Changing an antibody Fv against a ferredoxin-like protein

The target was a ferredoxin-like protein from Alphaproteobacteria, or possibly one domain of it. The site took in a glycine-rich loop, a group of arginines and lysine, and a short helical stretch nearby. All the structures and binding effects described here came from computation, and none was measured.

The target sequence: MTGLYQIRVVGGGEFTCGGDERVLLAMERCGAGDIGVGCRGGGCGICRVKVVEGDYRTGKMSAAKVSDSDLQAGYALACRLFPAGNLVIAVE

The starting Fv, with its heavy chain (HC) and light chain (LC): VH: EVQLVQSGAEVKKPGESLRISCKGSGYTSTSYDIEWVRQMPGKGLEWMGDIDPDSGGTTYSPSFQGHVTISADKSISTAYLQWSSLKASDTAMYYCARSPGVELTDVRYWGQGTLVTVSS VL: DIVMTQTPLSLPVTPGEPASISCKSSQSLYLSYDGKNYLTWYLQKPGQSPQLLIYWASNRASGVPDRFSGSGSGTDFTLKISRVEAEDVGVYYCQNDLDLPSTFGQGTKLEIK

This is the structural model for those sequences.
């Protein structure tokens, strides 16, 4: 059993996400729509967010869409983003 | 124990369609991408593409984009590789692999391979 | 696409002697975010699926003998076998695990001479 965490979008809504669930898919399951939906595979960059607060993990993502420096600044693709605690994210 | 079991060897003629499968067990199938790798007779390994079985999202190597279709059915933990019209040059061993996960100890696991032979 | 180049492509070795295989990538595989080099080594023994040897450039996979070691960073990586045994014959591959497509090197065939 993985934890269930709260995801808050800056200037937007909230939804819940499991620790082994992609944030983008959790948004869709909960009926929220604050994050853009694209390829869902980590390649297109449409679901790009900045994690402002909280612990997380990511799956493989295109380096062209999320560079090494972007990762250090907290950027990720929500379709490859897994929470490890409650998150605050921004859609920029 | 993590296992990837692929469908059996295929002998086909040019122009025929084919779908081969890769069934995963011993892990949460929606948590890991499934990759397909081609090995032509006597040649090296070629990464073809992958699929996130939870989202359905795919990525293809440029060499294979438009030539094969990768799909998955998460309800039965199975990924597929499909051709609509086989060519003799598609003769190869095809492996599926479970991509490394996000855990420090997650590693790639490989299926046993499916030999596809396409000849007139 | 990241191009992976292995040398040598053929490596005849006397049992008990060391072997060294080079893998060079066209782009850095180092990710400063987590401090890891996303380079993986495999052995494909005759008639078998590839088996994992080394992940993150230097970490031995479970069950891999300690005579196998990986080193390197950035674009230059090396797999070493301190004392080659008969069971080590096969084709060795490096793989880019940083970006898609996750390309392989051409392979290095290790043979007993």
């Amino acid at each position: 059993m993985t934890g269930l965490y709260q995801i808050r979008v800056v200037g937007g809504g909230e939804f819940t996400c499991g620790g082994d669930e992609r944030v983008l898919l959790a948004m869709e399951r909960c009926g929220a729509g604050d994050i853009g939906v694209g390829c869902r595979g980590g390649g297109c960059g449409i679901c790009r967010v900045k994690v402002v607060e909280g612990d997380y993990r990511t799956g493989k993502m295109s380096a062209a869409k999320v560079s090494d420096s972007d990762l250090q600044a907290g950027y990720a693709l929500a379709c490859r983003l897994f929470p490890a605690g409650n998150l605050v994210i921004a859609v920029e | 124990e993590v296992q990837l079991v692929q469908s059996g060897a295929e002998v086909k003629k040019p122009g025929e369609s084919l779908r081969i499968s890769c069934k995963g067990s011993g892990y949460t199938s929606t948590s890991y991408d499934i990759e397909w790798v081609r090995q032509m007779p006597g040649k090296g390994l070629e990464w073809m593409g992958d699929i996130d079985p939870d989202s359905g999202g795919t990525t293809y190597s440029p060499s294979f984009q438009g030539h094969v279709t990768i799909s998955a059915d998460k309800s039965i933990s199975t990924a597929y590789l499909q051709w609509s019209s086989l060519k003799a040059s598609d003769t190869a061993m095809y492996y599926c692999a479970r991509s490394p996960g996000v855990e420090l100890t997650d590693v790639r696991y490989w299926g046993q391979g499916t030999l596809v032979t396409v000849s007139s | 696409d990241i191009v992976m180049t292995q040398t040598p492509l053929s490596l005849p070795v006397t049992p008990g002697e060391p072997a060294s295989i080079s893998c060079k990538s066209s782009q850095s595989l180092y990710l400063s975010y987590d401090g890891k080099n996303y380079l993986t080594w495999y052995l494909q023994k005759p008639g078998q699926s590839p088996q994992l040897l080394i992940y993150w450039a230097s970490n031995r996979a479970s069950g891999v003998p300690d005579r196998f070691s990986g080193s390197g960073s950035g674009t230059d990586f090396t797999l070493k076998i301190s004392r080659v045994e008969a069971e080590d014959v096969g084709v060795y591959y490096c793989q880019n695990d940083l970006d898609l497509p996750s390309t392989f090197g051409q392979g290095t065939k290790l043979e007993i001479k």

Numbering runs sequentially along each chain rather than by an antibody scheme. Binder residues carry an HC or LC label, and unlabelled residues belong to the target.

In the starting model, the heavy chain faced Arg22, Leu25, Arg40 and Arg80 on one side, and Arg57 and Thr58 on another. The light chain covered Lys60, Ala63 and the helical residues Asp68, Leu71 and Gln72. A script picked the changes, and each mutant was built on and compared with the best design so far, which we will call the working design.

1. We began with HC S55R, in CDR-H2. The serine lay against Leu25 and Arg40 and hydrogen bonded to the Arg40 backbone. The mutant scored far below the working design, and no reliable binding pose emerged. A long, positive side chain probably suited this spot poorly, since it would replace a compact hydrogen-bonding group and sit beside one of the target's own arginines. The serine stayed.

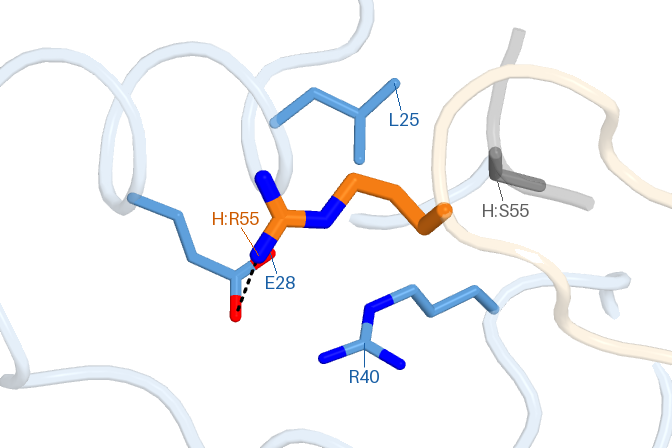
HC S55R beside Leu25, Glu28 and Arg40, with the old side chain in gray, the new one in orange and target residues in blue. These views use one predicted model apiece and draw its polar contacts as dashes; a bond that most other predictions lack is treated as absent in the text.

2. Two positions along the same loop came HC G57K. The glycine only grazed Cys39, Arg40 and Gly41. This change was predicted to be strongly deleterious and was dropped. The complex could not be placed with confidence, so there were no new contacts to inspect. Lysine added both bulk and a positive charge near Arg40, and this mutant alone could not tell us which mattered.

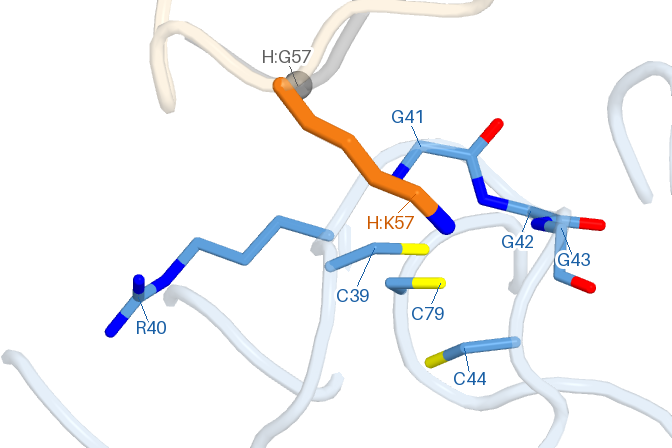
HC G57K laid onto the earlier design's pose, near the target loop from Cys39 to Cys44 and Cys79.

3. HC G57E put the opposite charge in place of that glycine, at the edge of Cys39, Arg40 and Gly41. It ranked far lower than the working design, again without a dependable pose. With both charges faring badly, repulsion from Arg40 could not be the whole explanation. More likely there was little room for a side chain, or the loop needed a backbone shape that glycine adopts most easily.

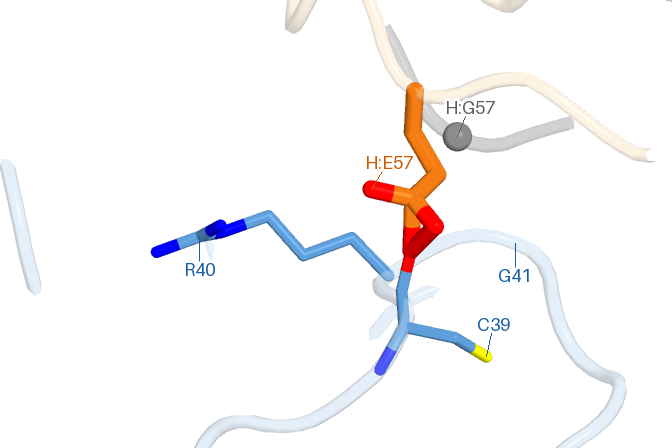
HC G57E with target residues Cys39, Arg40 and Gly41.

4. Next was LC D97K/D99W, in CDR-L3. LC Asp97 formed a salt bridge with Lys60, while LC Asp99 rested on Ala63 and hydrogen bonded to its backbone. The pair was predicted to be neutral, and the working design stood. The new lysine put a like charge near Lys60, and the tryptophan spread over Ser62, Ala63, Val66, Ser67, Asp68 and Leu71. The pose shifted: HC Glu35 and HC Asp50 now paired with Lys60, and HC Asp33 with Arg22, while HC Thr30 lost its bond to Arg22 and LC Leu31 left Asp68. Gains and losses may simply have cancelled.

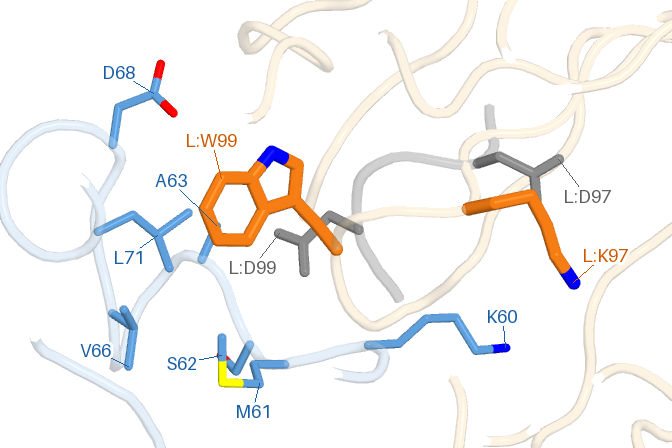
LC D97K/D99W with Lys60, Met61, Ser62, Ala63, Val66, Asp68 and Leu71.

5. HC D52N took us back to CDR-H2, where the aspartate made salt bridges with both Arg22 and Arg80. The mutant underperformed badly in silico, gave no trustworthy pose and was set aside. Asparagine is almost the same size and shape as aspartate, but it is uncharged. That makes the comparison informative: the negative charge between the two arginines was probably what this position contributed.

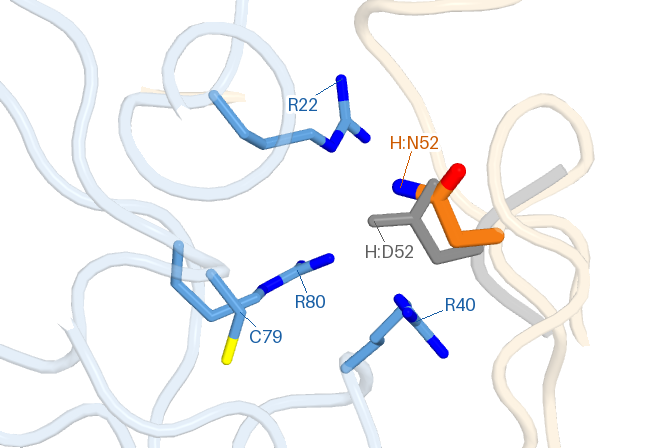
HC D52N laid onto the earlier design's pose, among Arg22, Arg40, Cys79 and Arg80.

6. LC Y33F/L98K altered two light-chain loops. The CDR-L1 tyrosine packed against Leu71 and Gln72 and bonded to Asp68 through its backbone, whereas the CDR-L3 leucine just brushed Lys60. These changes were predicted to be tolerated, with no real gain, and were not kept. Phenylalanine retained the backbone bond and the Leu71 contact but lost Gln72, and the lysine remained peripheral. Elsewhere, HC Asp33 gained a salt bridge to Arg22 as HC Asp54 lost one, and LC Ser102 let go of Lys60. The tyrosine hydroxyl appeared dispensable, at least in this pairing.

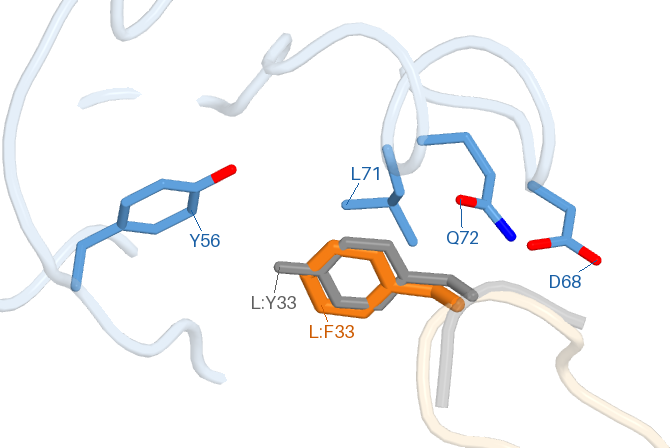
LC Y33F with Tyr56, Asp68, Leu71 and Gln72.

7. HC S31A came together with LC L31N. The CDR-H1 serine made only glancing contact with Asp20 and Arg22, and the CDR-L1 leucine sat against Asp68 and Leu71. The mutant scored below the working design and was discarded, its binding pose uncertain. Replacing leucine with a polar amide could have weakened the hydrophobic contact with Leu71, but we could not separate that from the loss of the serine hydroxyl.

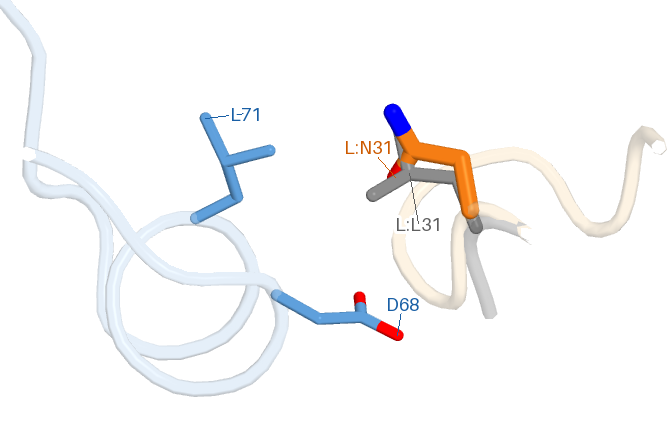
LC L31N laid onto the earlier design's pose, next to Asp68 and Leu71.

8. HC S31K was paired with LC L98M. Both old residues were on the rim, the serine near Asp20 and Arg22 and the leucine near Lys60. The combination was predicted to be damaging, and we did not carry it forward. No convincing pose was found, so contacts could not explain the result. Both mutants that replaced HC Ser31 had now lost ground, which suggested a role for the serine, although each carried a second change.

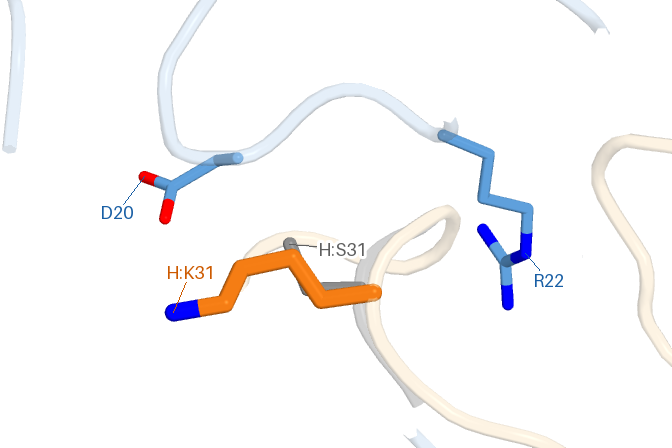
HC S31K with Asp20 and Arg22.

9. Then came HC V102T with LC S32Y. The valine, in CDR-H3, lay on Arg57 and Thr58. The serine, in CDR-L1, hydrogen bonded to Asp68 and Gln72, with a further backbone bond to Asp68. This mutant outperformed the working design in silico and replaced it. Threonine, which is shaped much like valine, kept the packing and added a hydrogen bond to Arg57. Tyrosine gave up the serine's side-chain bonds but kept the backbone bond and laid its ring against Asp68. Either change could have supplied the predicted gain, and neither was tested alone.

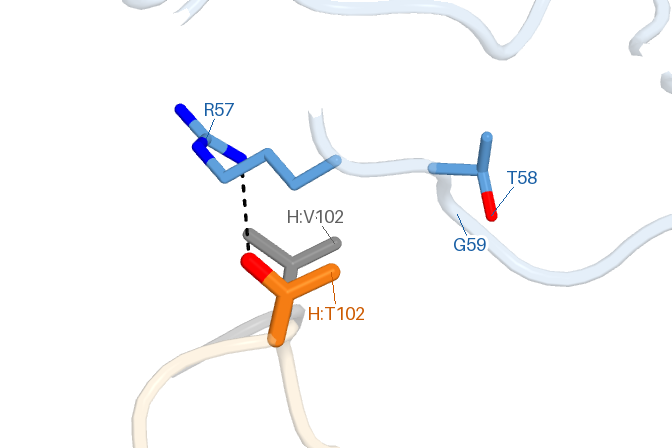
HC V102T with Arg57, Thr58 and Gly59.

10. HC G57L was combined with LC L31I. The glycine skirted Cys39, Arg40 and Gly41, and the leucine contacted Asp68 and Leu71. The pair ranked far lower than the new working design and yielded no credible pose, so it was dropped. Given the earlier single changes at HC position 57, losing the glycine was the likelier cause, even with an uncharged replacement. We learned little about the isoleucine.

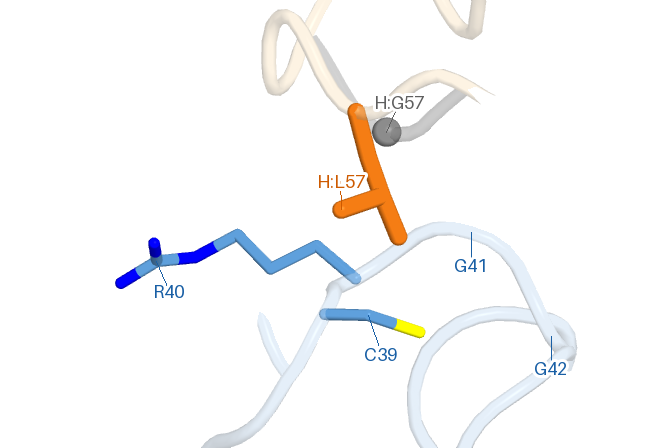
HC G57L laid onto the earlier design's pose, beside Cys39, Arg40, Gly41 and Gly42.

11. LC D99G removed the CDR-L3 side chain of the residue that touched Ala63 and bonded to its backbone. It was predicted to be beneficial and became part of the working design. The glycine itself made only faint contact with Lys60 and Met61. Its neighbour LC Leu100, however, now packed against Met61 and formed a backbone-to-backbone hydrogen bond with it. Glycine probably let the loop settle closer to this stretch of target backbone, so that the benefit came through the adjacent residue.

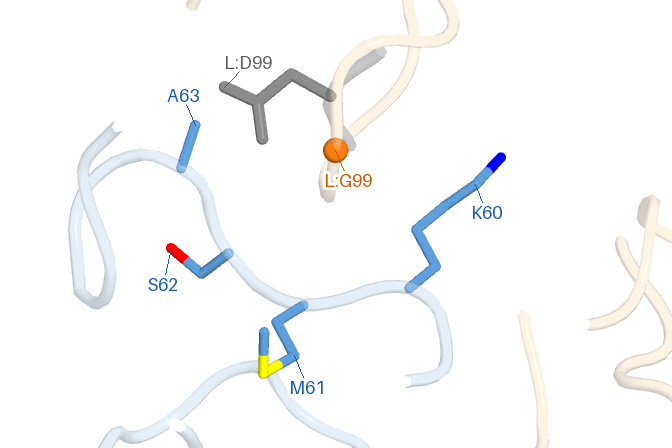
LC D99G with Lys60, Met61, Ser62 and Ala63.

12. LC Y32F took the hydroxyl off the recently introduced tyrosine, which leaned on Asp68 and bonded to it through the backbone. The mutant scored about level with the working design, so the tyrosine remained. Phenylalanine reproduced both contacts. Whatever this position offered therefore seemed to come from the ring and the main chain, with little help from the hydroxyl.

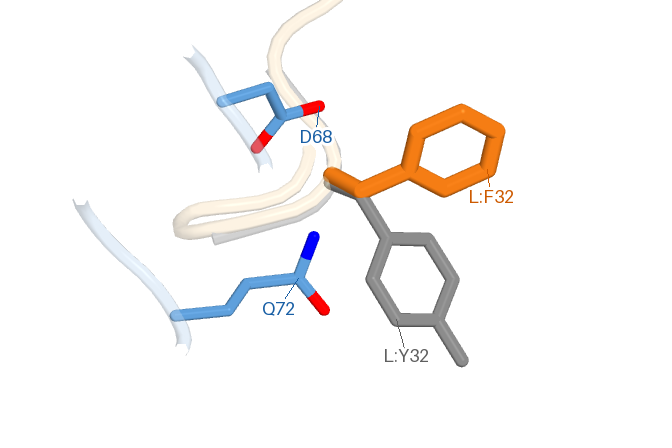
LC Y32F with Asp68 and Gln72.

13. HC G57R was tried with LC Y32W. The glycine bordered Cys39, Arg40 and Gly41, while the tyrosine had its packing and backbone bond at Asp68. The prediction was strongly deleterious, with no well-defined pose, and neither change was kept. Arginine fitted the pattern of the other replacements for HC Gly57. That change could account for the whole loss, leaving open whether LC position 32 would accept a larger ring.

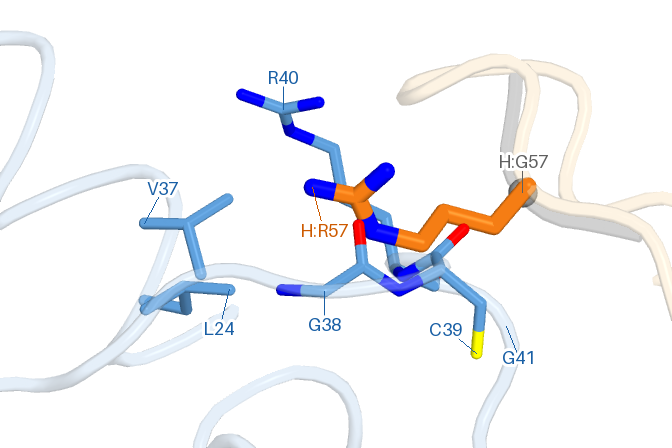
HC G57R laid onto the earlier design's pose, near Leu24 and the stretch from Val37 to Gly41.

14. HC G57N placed a smaller, neutral, polar residue beside Cys39, Arg40 and Gly41, where the glycine had made such light contact. It underperformed by a wide margin in silico, and again the pose was unresolved. Asparagine can often adopt backbone angles typical of glycine, so this result pointed somewhat more toward a lack of space, though it did not exclude a conformational cause. The glycine stayed.

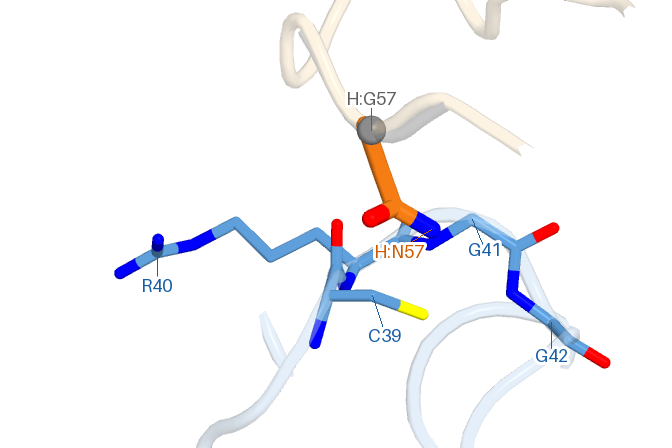
HC G57N laid onto the earlier design's pose, with Cys39, Arg40, Gly41 and Gly42.

15. HC D50Q changed a CDR-H2 aspartate that had no consistent contact with the target. The mutant ranked higher and became the working design. Glutamine reached just to the edge of Arg80, and HC Thr59 gained a hydrogen bond to the Gly41 backbone. Removing a charge that lacked a steady partner may have lowered the cost of burying this region, or helped the loop settle. The explanation remained tentative, because the glutamine itself did so little.

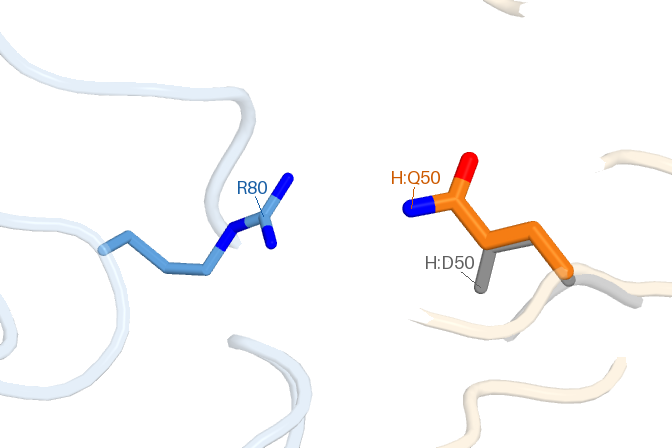
HC D50Q with Arg80.

16. LC G99A added a methyl group to the CDR-L3 glycine, which by now only skimmed Met61. The change was predicted to be deleterious, and the glycine was retained. Alanine contacted Ala63, LC Tyr33 reached Tyr56, and LC Ser102 packed and bonded with Lys60. However, HC Thr102 lost its bond to Arg57, LC Leu31 left Asp68, and LC Tyr32 lost its backbone bond there. Even a small side chain seemed to alter how the Fv sat, consistent with the shift seen in the earlier tryptophan mutant.

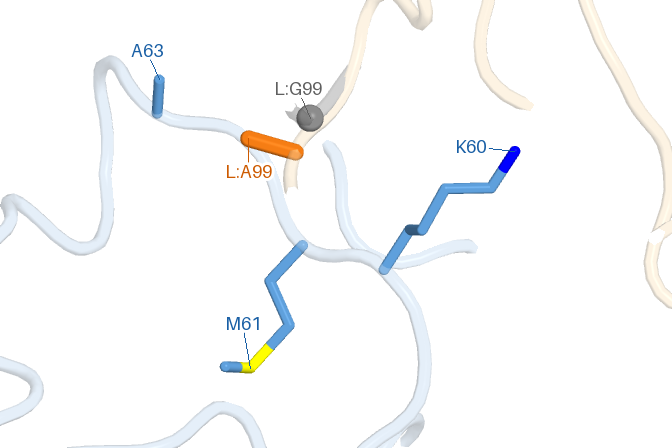
LC G99A with Lys60, Met61 and Ala63.

17. LC L31F put an aromatic ring in place of the CDR-L1 leucine that packed against Asp68 and Leu71. It scored below the working design and was not adopted. Phenylalanine kept only Leu71, while LC Tyr32 lost both contacts with Asp68 and bonded to the Gln72 backbone instead. HC Asp54 also stopped packing on Arg22. New contacts from HC Thr59 to Gly43 and from LC Ile2 to Ala63 evidently did not compensate. The larger ring probably pushed CDR-L1 out of its fit around Asp68.

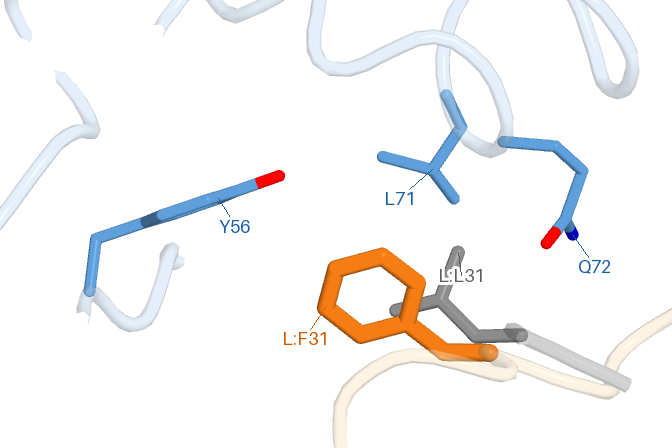
LC L31F with Tyr56, Leu71 and Gln72, the old binder laid onto the new pose.

The best design overall was mutant 15, carrying HC D50Q/V102T and LC S32Y/D99G. It ranked far higher than the starting Fv in silico, although its modelled interface was only moderately confident.

Its sequence: VH: EVQLVQSGAEVKKPGESLRISCKGSGYTSTSYDIEWVRQMPGKGLEWMGQIDPDSGGTTYSPSFQGHVTISADKSISTAYLQWSSLKASDTAMYYCARSPGTELTDVRYWGQGTLVTVSS VL: DIVMTQTPLSLPVTPGEPASISCKSSQSLYLYYDGKNYLTWYLQKPGQSPQLLIYWASNRASGVPDRFSGSGSGTDFTLKISRVEAEDVGVYYCQNDLGLPSTFGQGTKLEIK

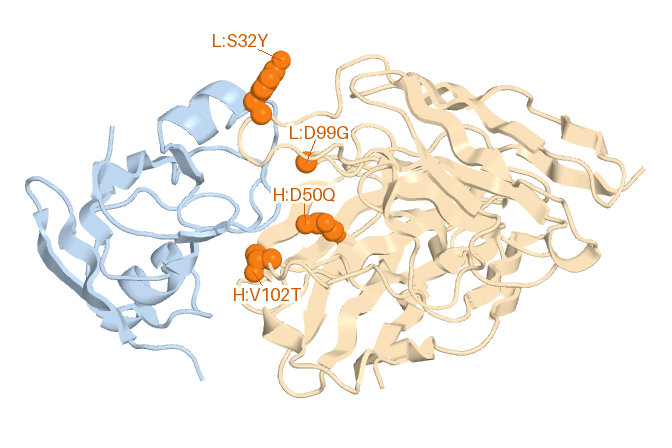
The whole final complex, with the target in pale blue, the binder in pale orange and the side chains that differ from the start as orange spheres.

So what did this target want from a binder? The predictions favored negative charge facing Arg22 and Arg80, most clearly at HC Asp52, with HC Asp33 and HC Asp54 supplying further salt bridges. Against the loop from Cys39 to Gly41, they favored a small hydrogen-bonding serine at HC position 55 and glycine at HC position 57. Neutral glutamine was preferred over aspartate at HC position 50.

Along Lys60 and Met61, the models favored glycine at LC position 99, with LC Leu100 lying against the target and LC Asp97 pairing with Lys60. Around Asp68 and Leu71, they favored leucine at LC position 31 and accepted either tyrosine or phenylalanine at LC positions 32 and 33. Threonine at HC position 102 offered a hydrogen bond to Arg57, though its benefit was shown only together with LC S32Y.

The predictions argued most strongly against replacing HC Gly57, neutralizing HC Asp52 or putting arginine at HC position 55. They also discouraged phenylalanine at LC position 31, alanine at LC position 99 and, less certainly, changes to HC Ser31.